# Side-chain swaps in a minibinder against RWD domain-containing protein 3

The target is the RWD domain of rat RWD domain-containing protein 3.

Target sequence: QELSALAAIFCGPHEWEMLSCSETDGAVFRIHTTAEGLAGEDVPLELAFHLPAGYPSCLPGISVNSERLTRAQCVTVKEKLLGEARRLLSEPMVHELVLWTQQNLRHI

Starting binder sequence: MSREERKQARIAELQSILAQMAVYMSKAQAMIADRKREGHGKRAVRFSEELLARIQKRHAELMAELISVINQ

Computed backbone of the complex, before any changes:
């Protein structure tokens, strides 16, 4: 019940948005969080996830958006997150990917 | 679905959520501790610690709900 746990955790205003959920197409949702940027500034982030039906045995879809990042930076963060997701296959991983982003954004 | 069946379904749901949150707390604590050992004086863990505190608070709230449902 990863989705129920995530919704319980990201319970503040606008932190969690379920976009779709079906048995065949999986789940699509957004998490809004904050991480520390290169200069120590607060960087608000939108992390969108697509968990296909085979997840967590297959990779999630990930997109990264932020008003404080360039498109190239968002693509770089997404690629790093997919690398981490590859390492975490077979277990629910979304919470760990969020935490990784928070700890590592300033090193991208 | 009877009242008792709804009660037992809610108990099972809460237990499942709480078990997953306990896994998340354990992993978050380990990642924060690892980052602090590597940390070299940086505040890379502030938002991670805030997220862990959020999970701990929500876990306690849902545990209290579980106890309440059990005692209905």
């Amino acid at each position: 019940q990863e989705l129920s746990a995530l919704a319980a955790i990201f319970c503040g205003p606008h932190e969690w948005e379920m976009l779709s959920c079906s048995e065949t197409d999986g789940a699509v949702f957004r998490i809004h969080t904050t991480a520390e940027g290169l200069a120590g500034e607060d960087v608000p982030l939108e992390l969108a996830f697509h968990l296909p039906a085979g997840y967590p045995s297959c990779l999630p879809g990930i997109s990264v958006n932020s008003e404080r990042l360039t498109r190239a930076q968002c693509v770089t963060v997404k690629e790093k997150l997919l690398g981490e997701a590859r390492r975490l296959l077979s277990e629910p991983m979304v919470h760990e990917l969020v935490l990784w982003t928070q700890q590592n954004l300033r090193h991208i | 679905m009877s009242r008792e069946e709804r009660k037992q379904a809610r108990i099972a749901e809460l237990q499942s959520i709480l078990a997953q949150m306990a896994v998340y707390m354990s992993k978050a604590q380990a990642m924060i501790a690892d980052r602090k050992r590597e940390g070299h004086g940086k505040r890379a863990v502030r938002f991670s610690e805030e997220l862990l505190a959020r999970i701990q608070k929500r876990h306690a709230e849902l545990m209290a709900e579980l106890i309440s449902v059990i005692n209905q």

All structures and outcomes here are computed predictions, not measurements.

## Candidate 1: R35->M

In the binder's first helix, R35 rests against target Q103 and hydrogen-bonds to target N104. The methionine variant is predicted to associate far less readily than the starting design, which remains the incumbent. No reliable bound arrangement emerges. Methionine cannot replace the hydrogen bond, on which this pose may depend.

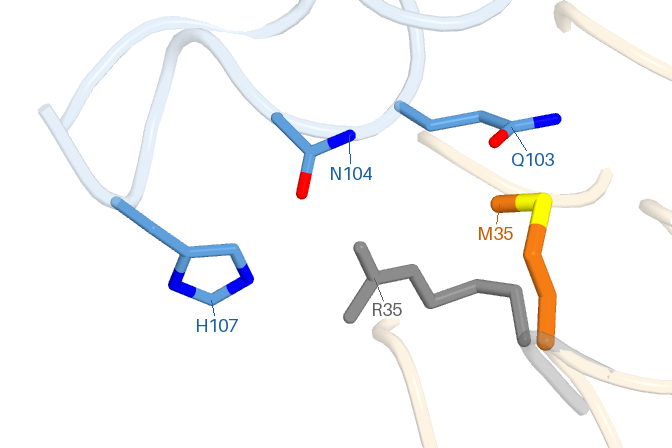
R35->M near target Q103, N104 and H107, with the old side chain gray, the new one orange and target residues blue. Here and below, any dashes link polar atoms that lie close in one sampled model; the text follows the consensus of the predictions, so the two can differ.

## Candidate 2: A28->L, M31->Y and I55->Q

Binder A28 touches target L99, M31 meets target E96, L99 and W100, and I55 meets target I9 and H95. The prediction flags this trio as probably looser than the incumbent.

The pose shifts: L28 keeps target L99, Y31 lies against target Q103, and Q55 hydrogen-bonds to target H95. Binder I17 and M21 lose target A5 and A8, respectively. Added bulk may displace the first helix, but no single swap can be blamed.

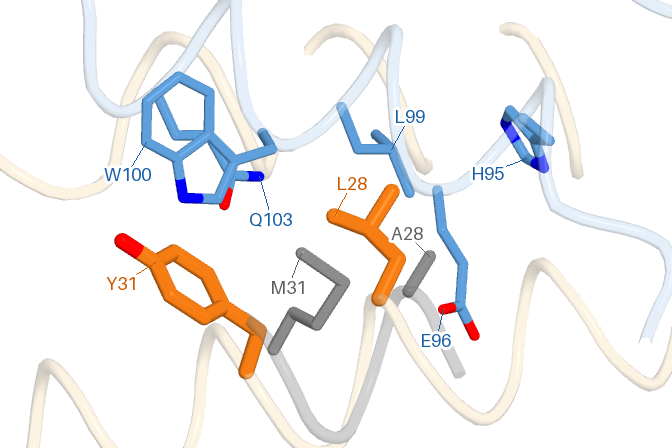
M31->Y and A28->L near target H95, E96, L99, W100 and Q103.

## Candidate 3: Q20->T

Binder Q20, in the first helix, lies against target A5. Threonine here has a roughly neutral influence on predicted binding, and the incumbent stays. T20 still reaches that alanine, suggesting that a shorter side chain suffices.

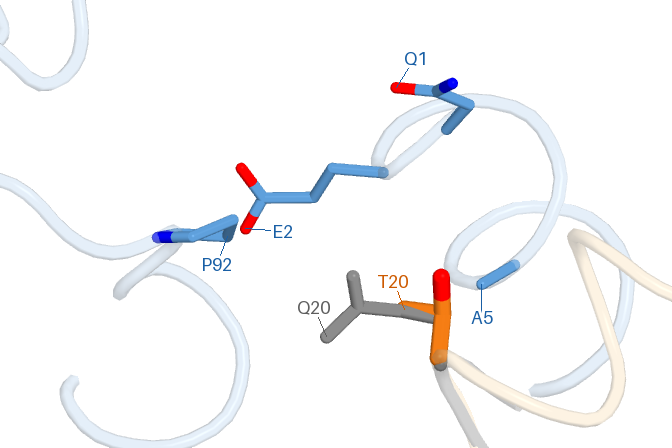
Q20->T near target Q1, E2, A5 and P92.

## Candidate 4: I17->Q

Binder I17 covers S4 and A5 on a target helix. The glutamine variant is expected to associate much less readily than the incumbent, and it cannot be placed with confidence. A flexible, polar amide probably suits these small residues less well than a branched hydrocarbon does.

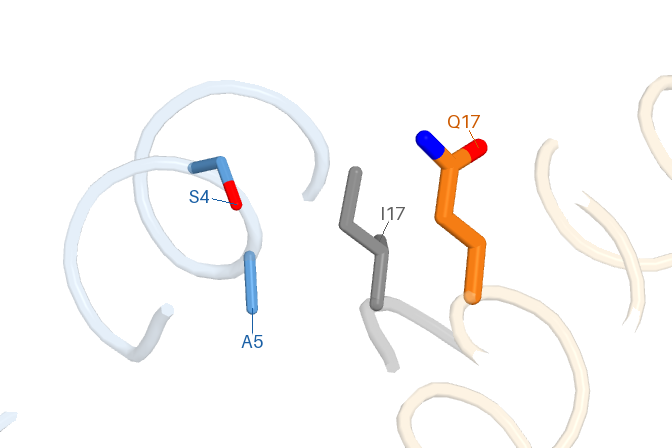
I17->Q beside target S4 and A5.

## Candidate 5: S16->T

Binder S16 only grazes target Q1. Predicted binding with threonine is probably indistinguishable from the incumbent's, so serine stays. T16 makes fuller contact with that glutamine, but this peripheral site seems to contribute little.

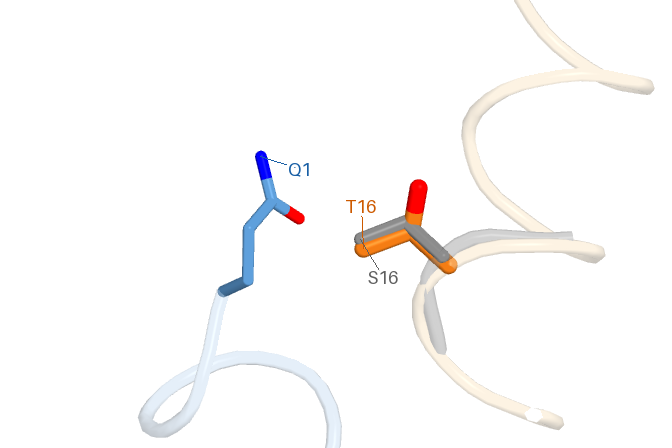
S16->T beside target Q1.

## Candidate 6: F47->N, L51->R and I55->A

In the binder's second helix, F47 contacts target T34, A35, E36, D42 and Q102. L51 meets target F10 and L99, and I55 meets target I9 and H95. Together these swaps strongly favor predicted binding, and all three pass into a new incumbent.

The binder settles into a different pose. N47 hydrogen-bonds to target D42, R51 bonds to both backbone and side chain of target T34, and A55 skims target I9 and C11. Polar partners plausibly suit the target's strand residues better than hydrocarbons do, although this candidate alone cannot apportion the credit.

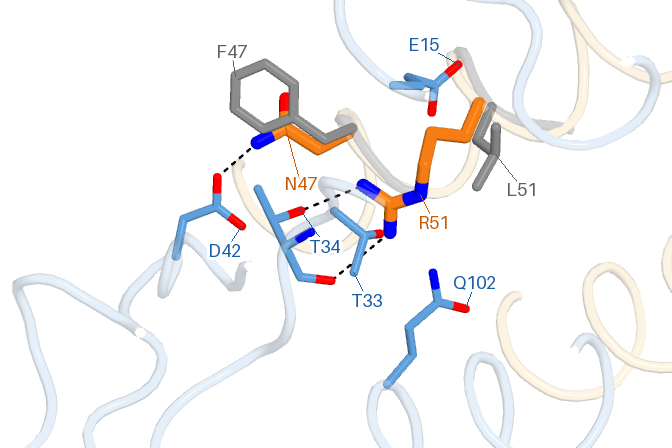
L51->R and F47->N near target E15, T33, T34, D42 and Q102, with the old binder laid onto the new pose.

## Candidate 7: A28->M, R51->H and R58->F

Binder A28 lightly touches target L99, R51 hydrogen-bonds to target T34, and R58 lies along target A8 and C11. The variant is predicted to associate far less readily than the incumbent, with no dependable pose. Histidine may be too short to replace R51's bonds, though either other swap could contribute.

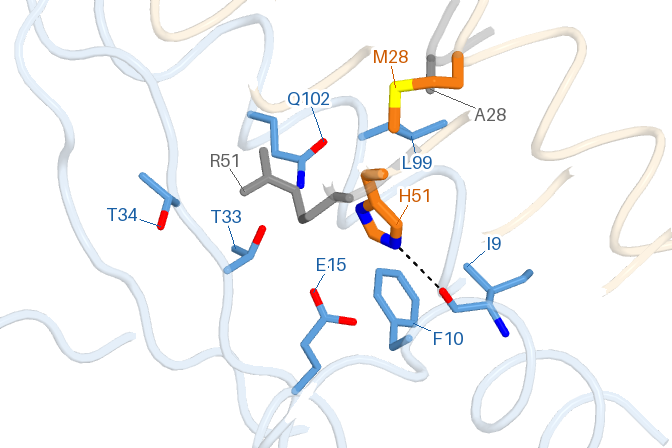
R51->H and A28->M near target I9, F10, T34, L99 and Q102.

## Candidate 8: G41->H

In the binder's loop, the G41 backbone hydrogen-bonds to target E36. Histidine is modelled as about equally tight, and glycine stays. H41 leans on target E36 and G40, and binder R43 gains a salt bridge to target D42. Binder Y24, however, loses target F10 and L99, so gains and losses may cancel.

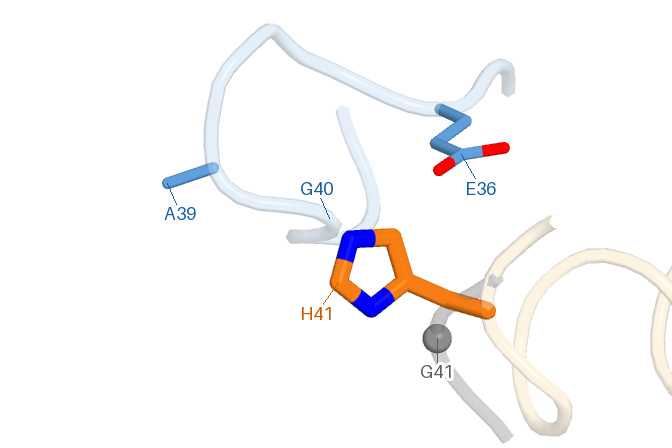
G41->H near target E36, A39 and G40.

## Candidate 9: G41->S

Serine replaces the same glycine, whose backbone bonds to target E36. This swap slightly disfavors predicted binding and is dropped. S41 bonds instead to the backbone of target G40, while binder M31 loses target Q102, perhaps a marginally poor exchange.

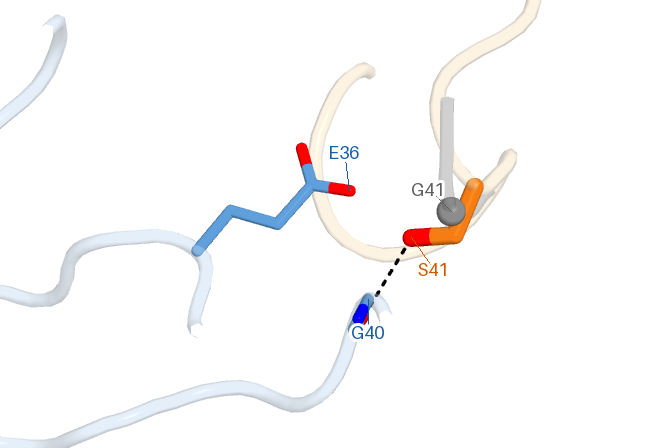
G41->S near target E36 and G40.

## Candidate 10: E38->Y

Binder E38, late in the first helix, brushes target R106. The tyrosine variant is expected to associate about as readily as the incumbent, which stands. Y38 finds no lasting partner, suggesting that neither side chain adds much.

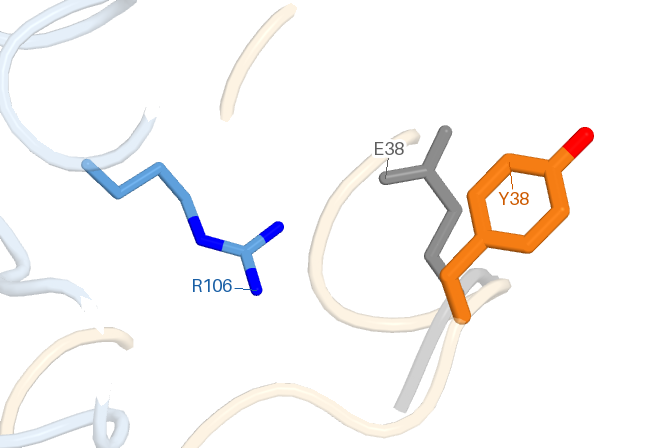
E38->Y near target R106.

## Candidate 11: Q20->F

Binder Q20 still rests on target A5. The prediction flags phenylalanine as probably a little looser than the incumbent. F20 spreads across target E2, A5, I9, P92 and H95, but binder I17 loses target A5 and binder Y24 loses target H95. The ring apparently gains its contacts at its neighbors' expense.

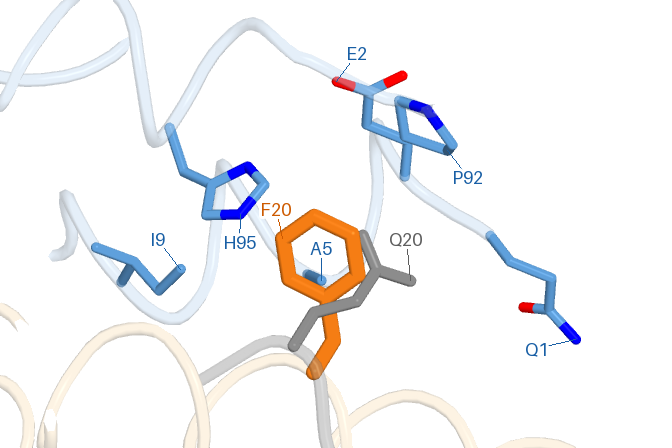
Q20->F near target E2, A5, I9, P92 and H95.

## Candidate 12: R51->L

Binder R51, hydrogen-bonded to the backbone and side chain of target T34, returns to leucine. The swap strongly disfavors predicted binding, so arginine stays.

The pose shifts, and L51 contacts target I9, F10 and L99. Because only position 51 changes, this isolates arginine's importance in a binder carrying N47 and A55. Its long reach and hydrogen-bond donors likely hold a pose that hydrophobic contact cannot sustain.

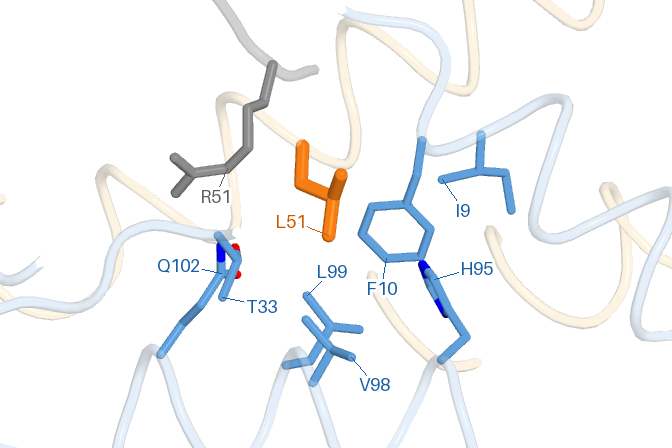
R51->L near target I9, F10, T33, L99 and Q102.

## Candidate 13: H40->G

Binder loop residue H40 touches and hydrogen-bonds to target E36 and R106. The glycine variant is predicted to associate more readily and becomes the incumbent.

G40 scarcely reaches target E36, while binder A44 gains contact with target D42. These contacts do not explain the improvement; glycine may let the loop adopt a less strained shape.

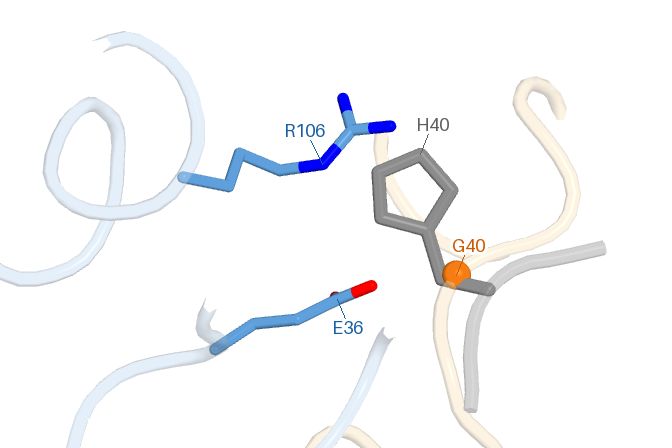
H40->G near target E36 and R106.

## Candidate 14: R35->M

Binder R35 now forms a salt bridge with target E36 and hydrogen-bonds to the backbone of target Q102 and Q103. The prediction flags methionine as probably tighter than the incumbent, and the swap is carried forward.

M35 has no persistent target contact, but binder M31 gains target L99, R51 gains target Q102, and the E38 backbone bonds to target R106. The contrast with candidate 1 suggests that context decides: with R51 anchoring a different pose and the loop altered, removing R35 may let its neighbors settle closer.

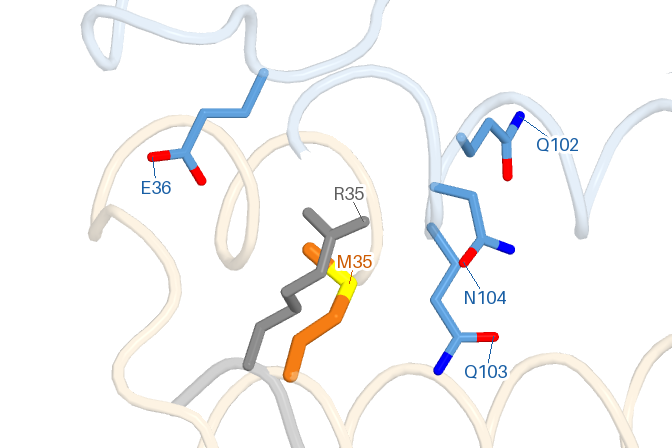
R35->M near target E36, Q102, Q103 and N104.

## Candidate 15: G41->N

Binder G41 still bonds through its backbone to target E36. Asparagine has an essentially neutral influence on predicted binding and is not adopted. N41 keeps that bond and leans on the glutamate, while binder A44 loses it, probably an even trade.

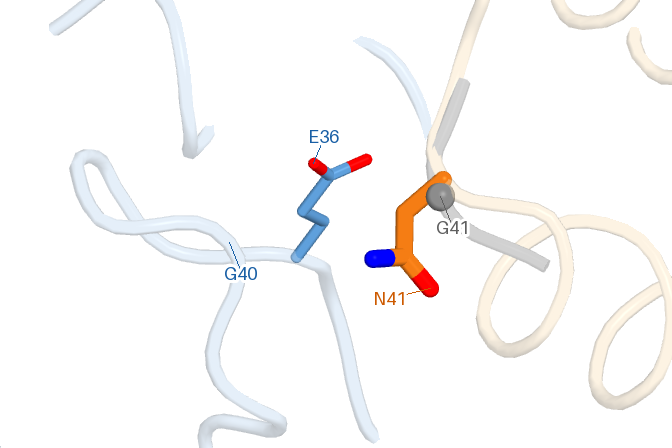
G41->N near target E36 and G40.

## Candidate 16: M31->T, E38->N and R54->F

Binder M31 contacts target L99, Q102 and Q103, and the E38 backbone bonds to target R106. Binder R54 touches target G12 and forms a salt bridge with target E15. The variant is predicted to associate less readily than the incumbent.

T31 touches and hydrogen-bonds to target Q103 alone, N38 hardly reaches target R106, and F54 lies against target G12 and P13. Losing the salt bridge or methionine's reach could explain the decline, but the swaps are not tested separately.

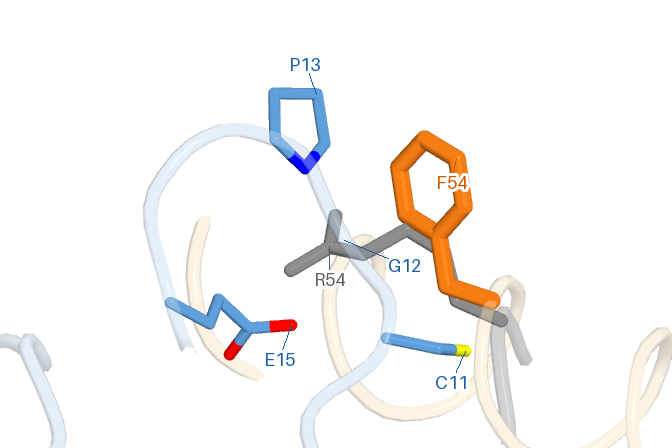
R54->F near target C11, G12, P13 and E15.

## The design with R35->M, H40->G, F47->N, L51->R and I55->A

Candidate 14 is the overall best, with a confidently modelled interface and far better predicted binding than the start.

Final binder sequence: MSREERKQARIAELQSILAQMAVYMSKAQAMIADMKREGGGKRAVRNSEERLARAQKRHAELMAELISVINQ

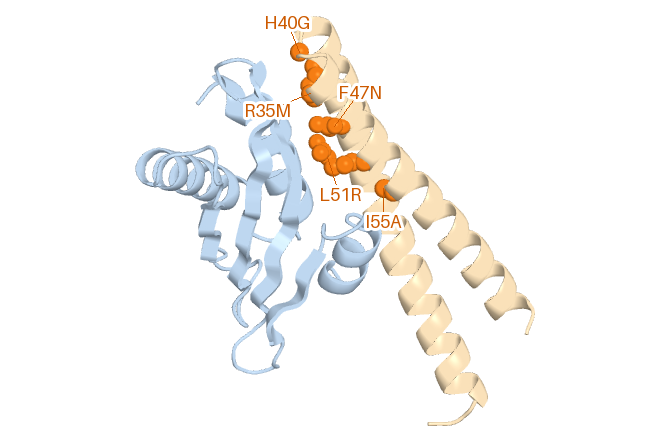
The final complex, with the target pale blue, the binder pale orange and side chains that differ from the start as orange spheres.

## What this target wants from a binder

On the binder's first helix, the predictions favor a largely hydrophobic face. I17 covers target S4 and A5, M21 meets target A8 and I9, Y24 spans target I9, F10, H95 and L99, and M31 reaches target L99, Q102 and Q103. Of these, only I17 is tested alone. Beside them, binder K27 pairs with target E96.

On the second helix, they favor polar side chains, most clearly R51 reaching target T34. Binder N47 bonds to target D42 and R54 pairs with target E15, though their support comes from combined swaps. In this pose, glycine is preferred to histidine at binder position 40, and then methionine to arginine at 35. Positions 16, 20, 38 and 41 tolerate some variation without gain.

The predictions argue against glutamine at 17, leucine at 51, methionine at 35 in the starting pose and, mildly, phenylalanine at 20 or serine at 41. They do not reward extra contacts at one position when its neighbors give up as much.